Tuning a minibinder against a fungal ubiquitin-like domain

The target, a ubiquitin-like domain-containing protein from Sclerotiniaceae: MRSSSRGPETPTPASRESKPEPGTGNDIGANSDKPKTIPIKVVDQQGTEITFKIKRNKPLQKIIDAYCSHKEIRDQKMVRFTFDGDRVQTNDTADSLEMDEEGRIDVFFEQQGGGLDN

The starting binder, 92 residues long: DDLDDENVTVEDALALAKALADGGGVKEFERLYRALKRLAKRKGDNQVKIAVKVLDVAKNSMDKKGKPDDEAMRFAGKGVVAILEIYLDDDD

Predicted complex (target, then binder):
């Protein structure tokens, strides 16, 4: 006797009452595409550029950490990273900042010397 | 069975970088440096080259001091981890 004849299709909708306008309302998790990777250019005040590729849904903090290590900036309070003039926050991503096909992050040093507040 | 320099992968380098960031010493630093330089020669991707430069900076600092600097090595390791994780995410 065969033991394993189970119908392979099991995409039974969970809607019990089955009234189904199931066409569009089911939210099949249309997250069908992998997040795209975009180039993000980090530019300092001298015009030096470093480009990182990152997925649009990954925290830009990873780029900030990489940049700071490369420049030996151990105290990130010494620098400010901005996109379109707004400071990049810890959980910002290319998606949350609505970057286009590429991004640009500007780096400004907060306190370089002199020691004057402001 | 050890990691052969010619067969080193980005995942292998990431593991070395994590060990360095977690408090590794000069041995981990030198192994990671060698691994990244071979990867940069073989793959040539910009992000791998940036990772090599992170280690270049730390090495130059320690050469000028004439002694190892655990904090510099740990910081460089963290930077390389960030770079390689970005690189590996791009692949899949």
């Amino acid at each position: 006797m065969r033991s394993s004849s189970r119908g392979p299709e099991t995409p039974t909708p969970a809607s019990r009452e089955s009234k189904p306008e199931p066409g569009t309302g089911n939210d099949i998790g249309a997250n069908s595409d992998k997040p795209k990777t975009i180039p993000i250019k980090v530019v300092d005040q001298q015009g030096t550029e470093i480009t990182f590729k990152i997925k649009r849904n990954k925290p830009l903090q990873k780029i900030i950490d990489a940049y700071c290590s490369h420049k030996e900036i151990r105290d990130q309070k010494m620098v400010r990273f901005t996109f379109d003039g707004d400071r990049v926050q810890t959980n910002d991503t290319a998606d949350s900042l609505e970057m286009d096909e590429e991004g640009r992050i500007d780096v400004f040093f907060e306190q370089q010397g002199g020691g004057l507040d402001n | 069975d050890d990691l052969d320099d010619e067969n080193v992968t980005v995942e292998d380098a990431l593991a070395l970088a994590k060990a360095l960031a977690d408090g590794g010493g000069v041995k981990e630093f030198e192994r990671l440096y060698r691994a990244l330089k071979r990867l940069a020669k073989r793959k040539g991707d910009n992000q791998v080259k940036i990772a090599v430069k992170v280690l270049d900076v730390a090495k130059n600092s320690m050469d000028k001091k004439g002694k190892p600097d655990d904090e510099a090595m740990r910081f460089a390791g963290k930077g390389v981890v960030a770079i390689l994780e970005i690189y590996l995410d791009d692949d899949d």

The site spans target strand residues I50 to K55, a helical stretch from K62 to K71, and the loop holding E72, I73 and R74. The binder meets it with helices 3 and 4 and its acidic tail. Every structure and effect described here is a model's prediction, untested by experiment. Each candidate carries one or more swaps in the binder and is compared with the baseline, the best design up to that point.

What does E71D, which shortens an acidic side chain in helix 4, do to the starting design? Predicted binding is essentially unchanged. Binder E71 forms a salt bridge with target R74, whereas the shorter aspartate only grazes it. The bridge apparently contributes little, and the starting design remains the baseline.

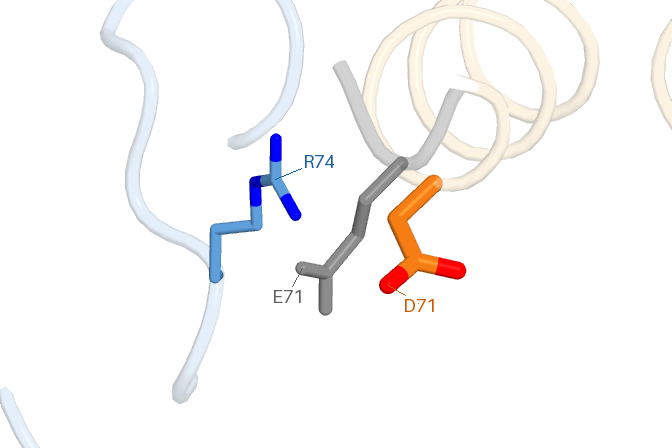
E71D beside target R74, with the old side chain in gray, the new one in orange and the target in blue. Dashes in these pictures mark polar contacts in a single prediction; some don't hold up in repeat predictions, and the text doesn't count them.

How does A21R/Q47N/V57K fare, with one swap in helix 1 and two in helix 3? It outperforms the start in silico and becomes the baseline. Binder position 21 has no lasting contact with the target before or after. N47 keeps the glutamine's hydrogen bond to the backbone of target K53 but no longer packs against that residue. V57 rests only on target E72, while the longer K57 also lies against target H70 and hydrogen-bonds to its backbone. In the tail, binder D90 loses its hold on target T37. The lysine's added reach is a plausible source of the gain, though the three swaps cannot be separated.

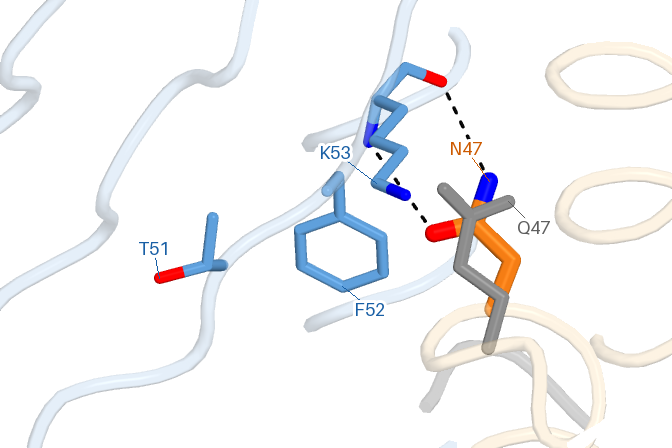
Q47N with target T51, F52 and K53.

What follows from K53E, a charge reversal in helix 3? Computed binding goes up, and the swap is carried forward. The binder's lysine merely lies against target H70, whereas the glutamate hydrogen-bonds to it. A carboxylate is a good partner for a histidine's ring NH, and it may also be more comfortable near a site rich in lysines.

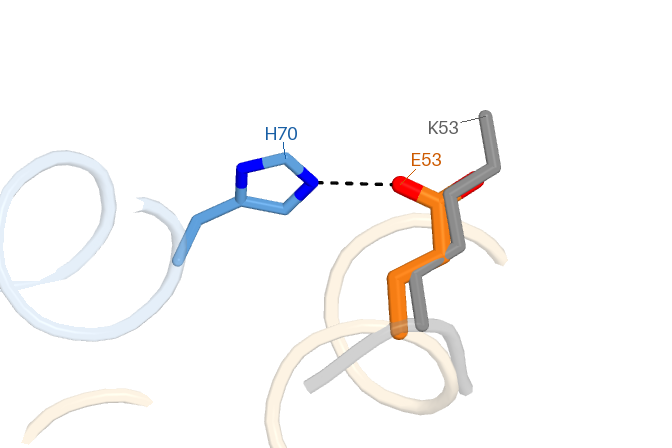
K53E next to target H70.

And I86K, which puts a charge near the end of helix 4? This swap is computed to be unfavorable and is dropped. Binder I86 packs against target I54, K62 and I63; the lysine keeps I54 and K62 but loses I63. Its carbon chain can replace some of the isoleucine's surface, but its charged tip probably fits poorly among nonpolar groups and close to another lysine.

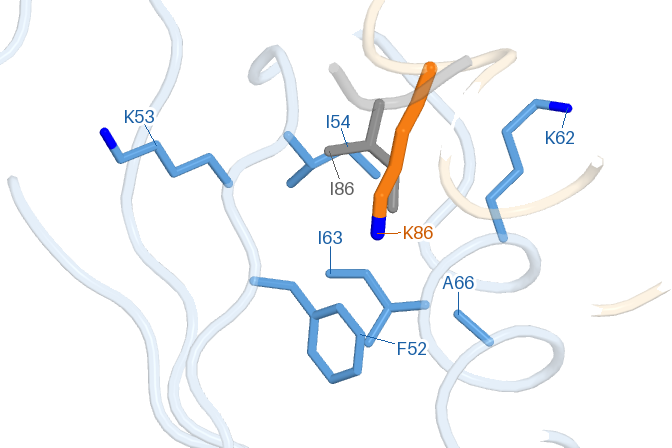
I86K among target residues including I54, K62 and I63.

What happens with K57L/D69E/E85A, spread over helix 3, the following loop and helix 4? Predicted binding is reduced, so the baseline stands. Binder K57 by now hydrogen-bonds to both the backbone and side chain of target H70. Leucine can do neither, and only brushes target H70 and E72. A85 gives up the salt bridge to target K62, and binder I86 also stops packing on that lysine. Binder E69 gains a salt bridge to target R74, which the aspartate does not steadily reach. The losses seem to outweigh that gain, but their separate shares are unknown.

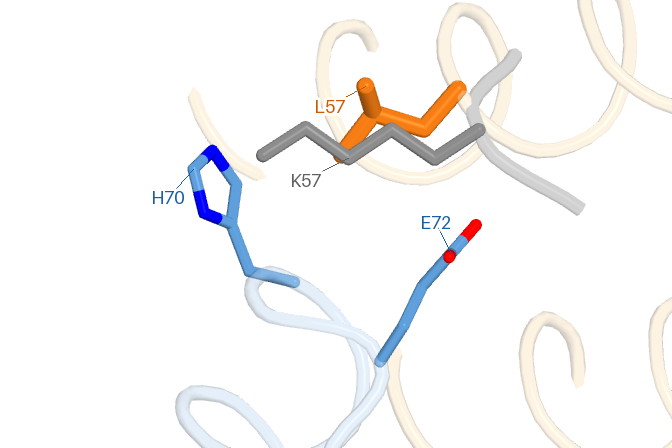
K57L with target H70 and E72.

Where does A72D, adding an acid to helix 4, leave the design? Computed binding stays about level, and the swap is not kept. The alanine hardly reaches target R74, while the aspartate makes a salt bridge with it. An ion pair on a protein surface competes with water, which may explain why this one brings no clear benefit.

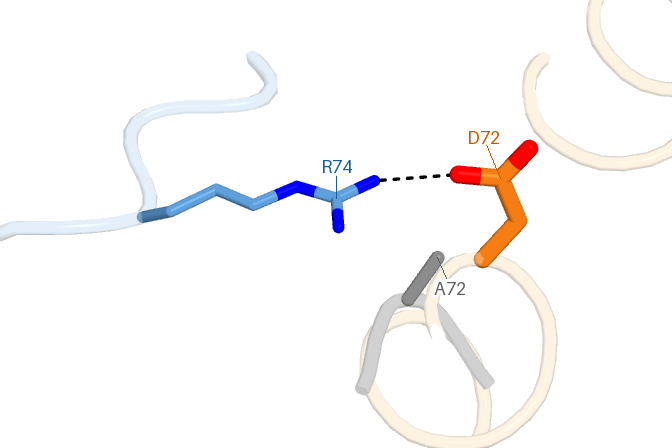
A72D beside target R74.

How do three swaps in helix 4, E71I/A82T/E85D, compare with the baseline? They perform about the same in silico and are left behind. Binder position 71 only skims target R74, as either glutamate or isoleucine. T82 extends the alanine's packing on target D65 to K62 and A66, and D85 preserves the salt bridge to target K62. A slightly larger residue at 82 and a shorter acid at 85 thus appear acceptable, at least together.

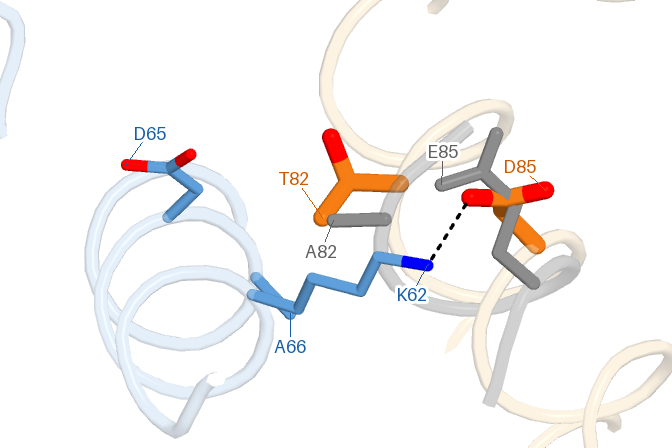
A82T and E85D with target K62, D65 and A66.

What is the effect of S61D/G79Y, an acid in helix 3 paired with an aromatic ring in helix 4? Computed binding goes down sharply, and the pair is discarded. In the baseline, binder S61 has no persistent target contact, while G79 makes a backbone hydrogen bond to target S69. The candidate yields no reliable bound structure, so its contacts cannot be read. Glycine lets helices approach very closely, and a tyrosine may simply have no room there. The aspartate could also contribute, since neither swap is tried alone.

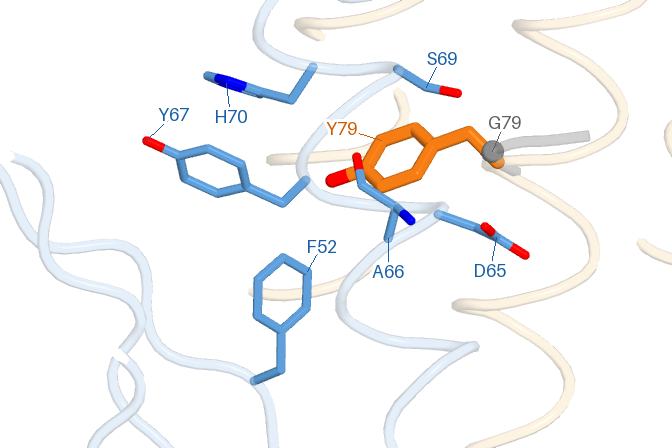
G79Y, with the variant laid onto the earlier design's pose, near target A66, S69 and H70.

What about I83Y by itself, one turn farther along helix 4? It is computed to be strongly unfavorable and is also set aside. Binder I83 packs against target A66, but with tyrosine no binding arrangement is predicted with confidence. The likely reason is that a long, rigid ring with a polar tip cannot fit where the compact isoleucine meets the target helix.

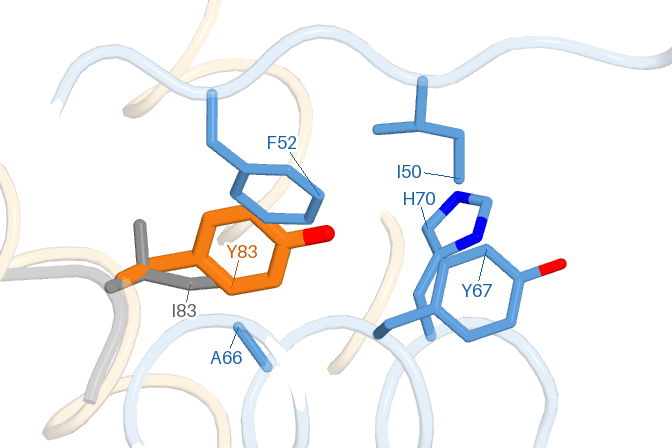
I83Y near target F52, A66, Y67 and H70.

How does the design respond to I50R/D90L, one swap in helix 3 and one in the tail? It underperforms in silico, and neither is retained. Binder I50 packs against the target's I50, F52 and H70, of which the arginine keeps only I50. L90 finds target T37, K53 and I54, where the aspartate has no stable contact. Meanwhile, binder N46 and N47 lose their hydrogen bonds to the backbone of target T51 and K53, and binder K57 loses its bond to the target H70 side chain. A charge on this nonpolar patch may unseat helix 3, although the tail's new packing could also shift the binder.

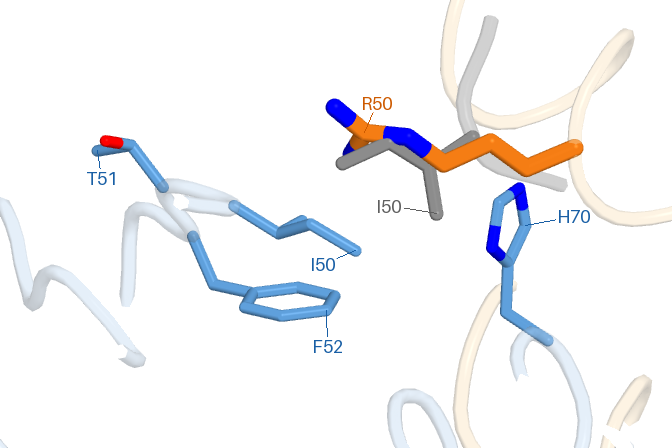
I50R with target I50, T51, F52 and H70.

What does A82W, placing the largest side chain in helix 4, bring? Predicted binding is reduced, and alanine stays. The tryptophan packs on target K62 as well as D65, so the contacts alone do not explain the decline. Since threonine is tolerated in an earlier candidate, the ring may be too bulky to sit well against the target helix.

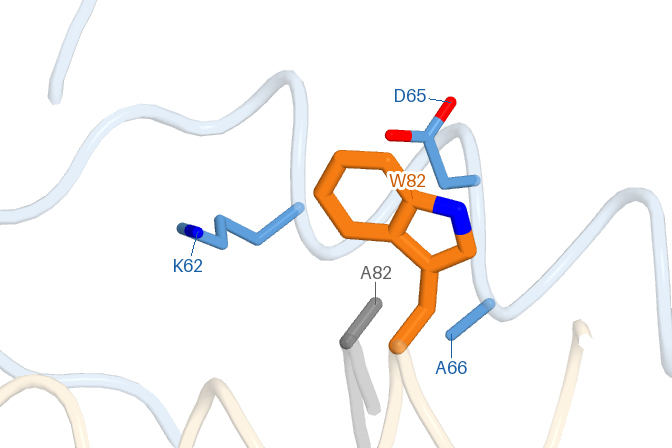
A82W against target K62, D65 and A66.

How does I86M, trading a branched nonpolar side chain for an unbranched one, turn out? Predicted binding is greatly improved, making this the new baseline. Methionine keeps the packing on target I54, K62 and I63, reaches target F52, and adds a backbone-to-backbone hydrogen bond with target K55. Binder E85 now packs on target K62 too. These gains evidently outweigh binder I50 leaving target H70 and binder K57 approaching the like-charged target K71. Lysine is also long and flexible yet underperforms here, so the position seems to reward reach combined with an uncharged, nonpolar end.

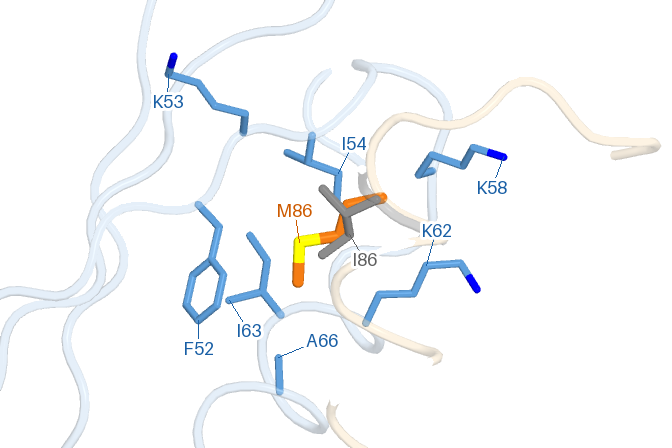
I86M among target residues including F52, I54, K62 and I63.

What comes of A72T, a small polar swap in helix 4? Predicted binding holds roughly steady, and the baseline is unaltered. The threonine hydrogen-bonds to target R74, which the alanine scarcely meets. As with aspartate at this position, an added polar contact to the arginine seems to be worth little.

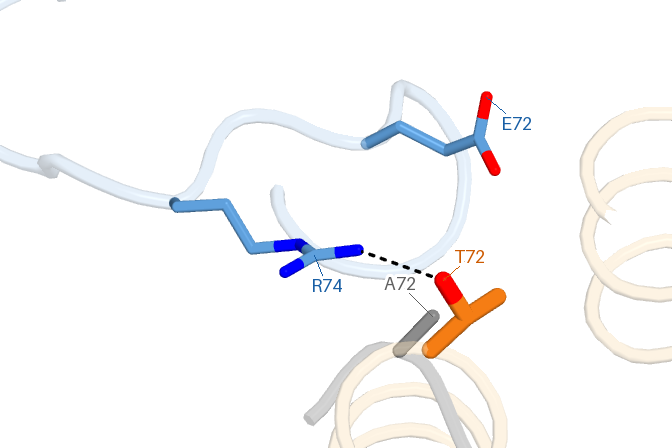
A72T near target E72 and R74.

And the two neighboring swaps together, E71D/A72T? The combination is computed to be about neutral and is not adopted. Binder T72 again hydrogen-bonds to target R74, while position 71 makes only glancing contact with it as either acid. Pairing the swaps reveals no hidden cooperation.

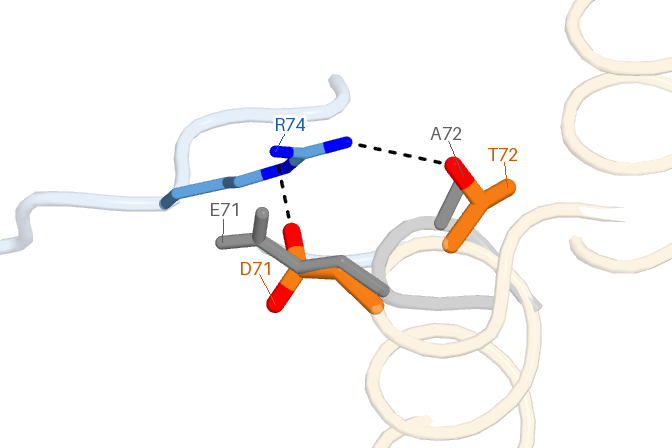
E71D and A72T beside target R74.

What is the result of F75L/D92N, a smaller side chain in helix 4 plus one less charge at the C terminus? The pair is computed to be favorable and joins the baseline. Binder L75 retains the backbone hydrogen bond to target S69 and the packing on target S69, E72 and R74, but gives up the phenylalanine's contacts with target C68 and I73. Binder D69 and E71 both gain salt bridges to target R74. Position 92 stays out of regular contact either way. Leucine may let this end of the helix settle more comfortably, though its effect is not isolated, and the earlier R74 results argue against crediting the bridges alone.

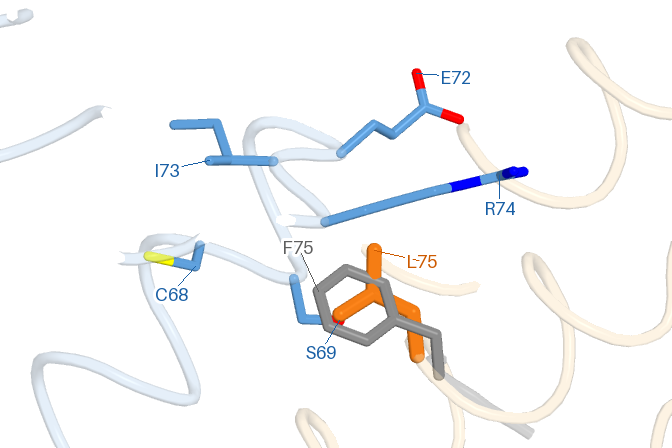
F75L with target C68, S69, E72, I73 and R74.

How does S61R/A72T, with one swap in each interface helix, measure up? Computed binding shows no clear change, so neither swap is taken up. Binder S61 lightly touches target E72. The arginine forms a salt bridge with it but also comes near the positive target R74, and the attraction and repulsion may cancel. Binder T72 once more hydrogen-bonds to target R74.

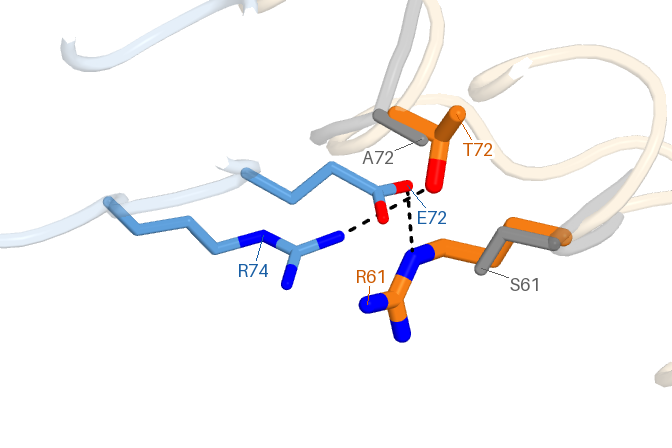
S61R and A72T with target E72 and R74.

What does R31M, removing a charge from helix 2, do? Predicted binding is about the same, and the arginine remains. Neither side chain has sustained contact with the target, which is consistent with the lack of effect.

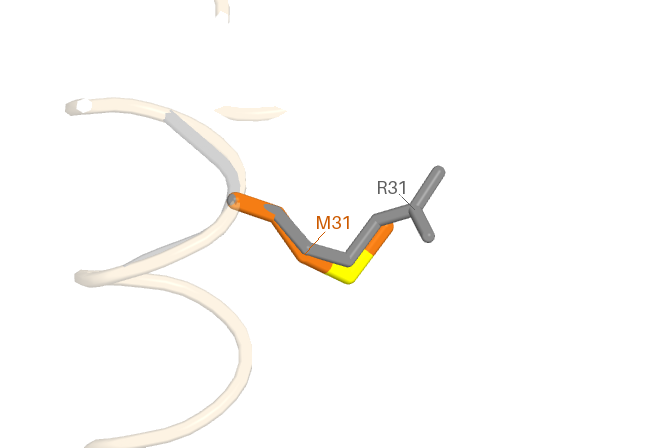
R31M, with the old binder laid onto the new pose and no target residue close enough to be drawn.

The best design overall carries A21R/Q47N/K53E/V57K/F75L/I86M/D92N. It far outperforms the start in silico, and its interface is predicted with confidence.

Its sequence: DDLDDENVTVEDALALAKALRDGGGVKEFERLYRALKRLAKRKGDNNVKIAVEVLDKAKNSMDKKGKPDDEAMRLAGKGVVAILEMYLDDDN

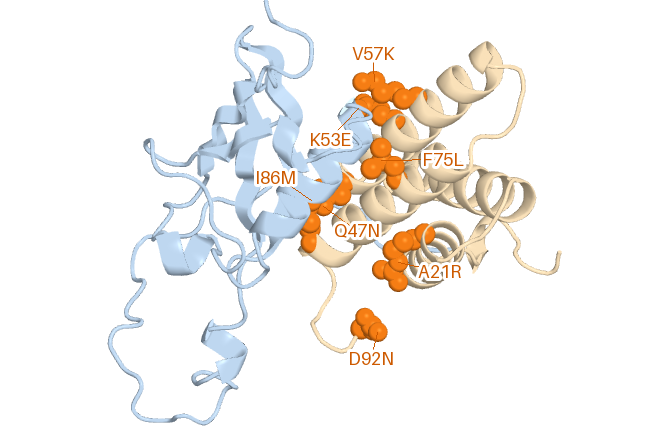
The whole final complex, with the target in pale blue, the binder in pale orange and the side chains that differ from the start as orange spheres.

The predictions favor a binder whose nonpolar side chains fit the space between the target's strand and helix. The clearest preference is methionine at binder position 86, reaching target F52, I54, K62 and I63. Isoleucine at 83 suits target A66, and isoleucine at 50 covers the target's I50 and F52. Leucine at 75, tested only alongside D92N, fits against target S69, E72 and R74. Position 82 appears best kept small, and 79 is safest as glycine.

Around that core, the predictions favor glutamate at binder position 53 to hydrogen-bond with target H70. With less direct evidence, they also support lysine at 57 for the same histidine, asparagines at 46 and 47 for the target strand's backbone, and an acid at 85 for target K62. Extra polar contacts to target R74 from position 72 bring no clear computed gain. The things to avoid are bulky rings at 82 and 83, and probably 79, and a positive charge at 86, and probably 50.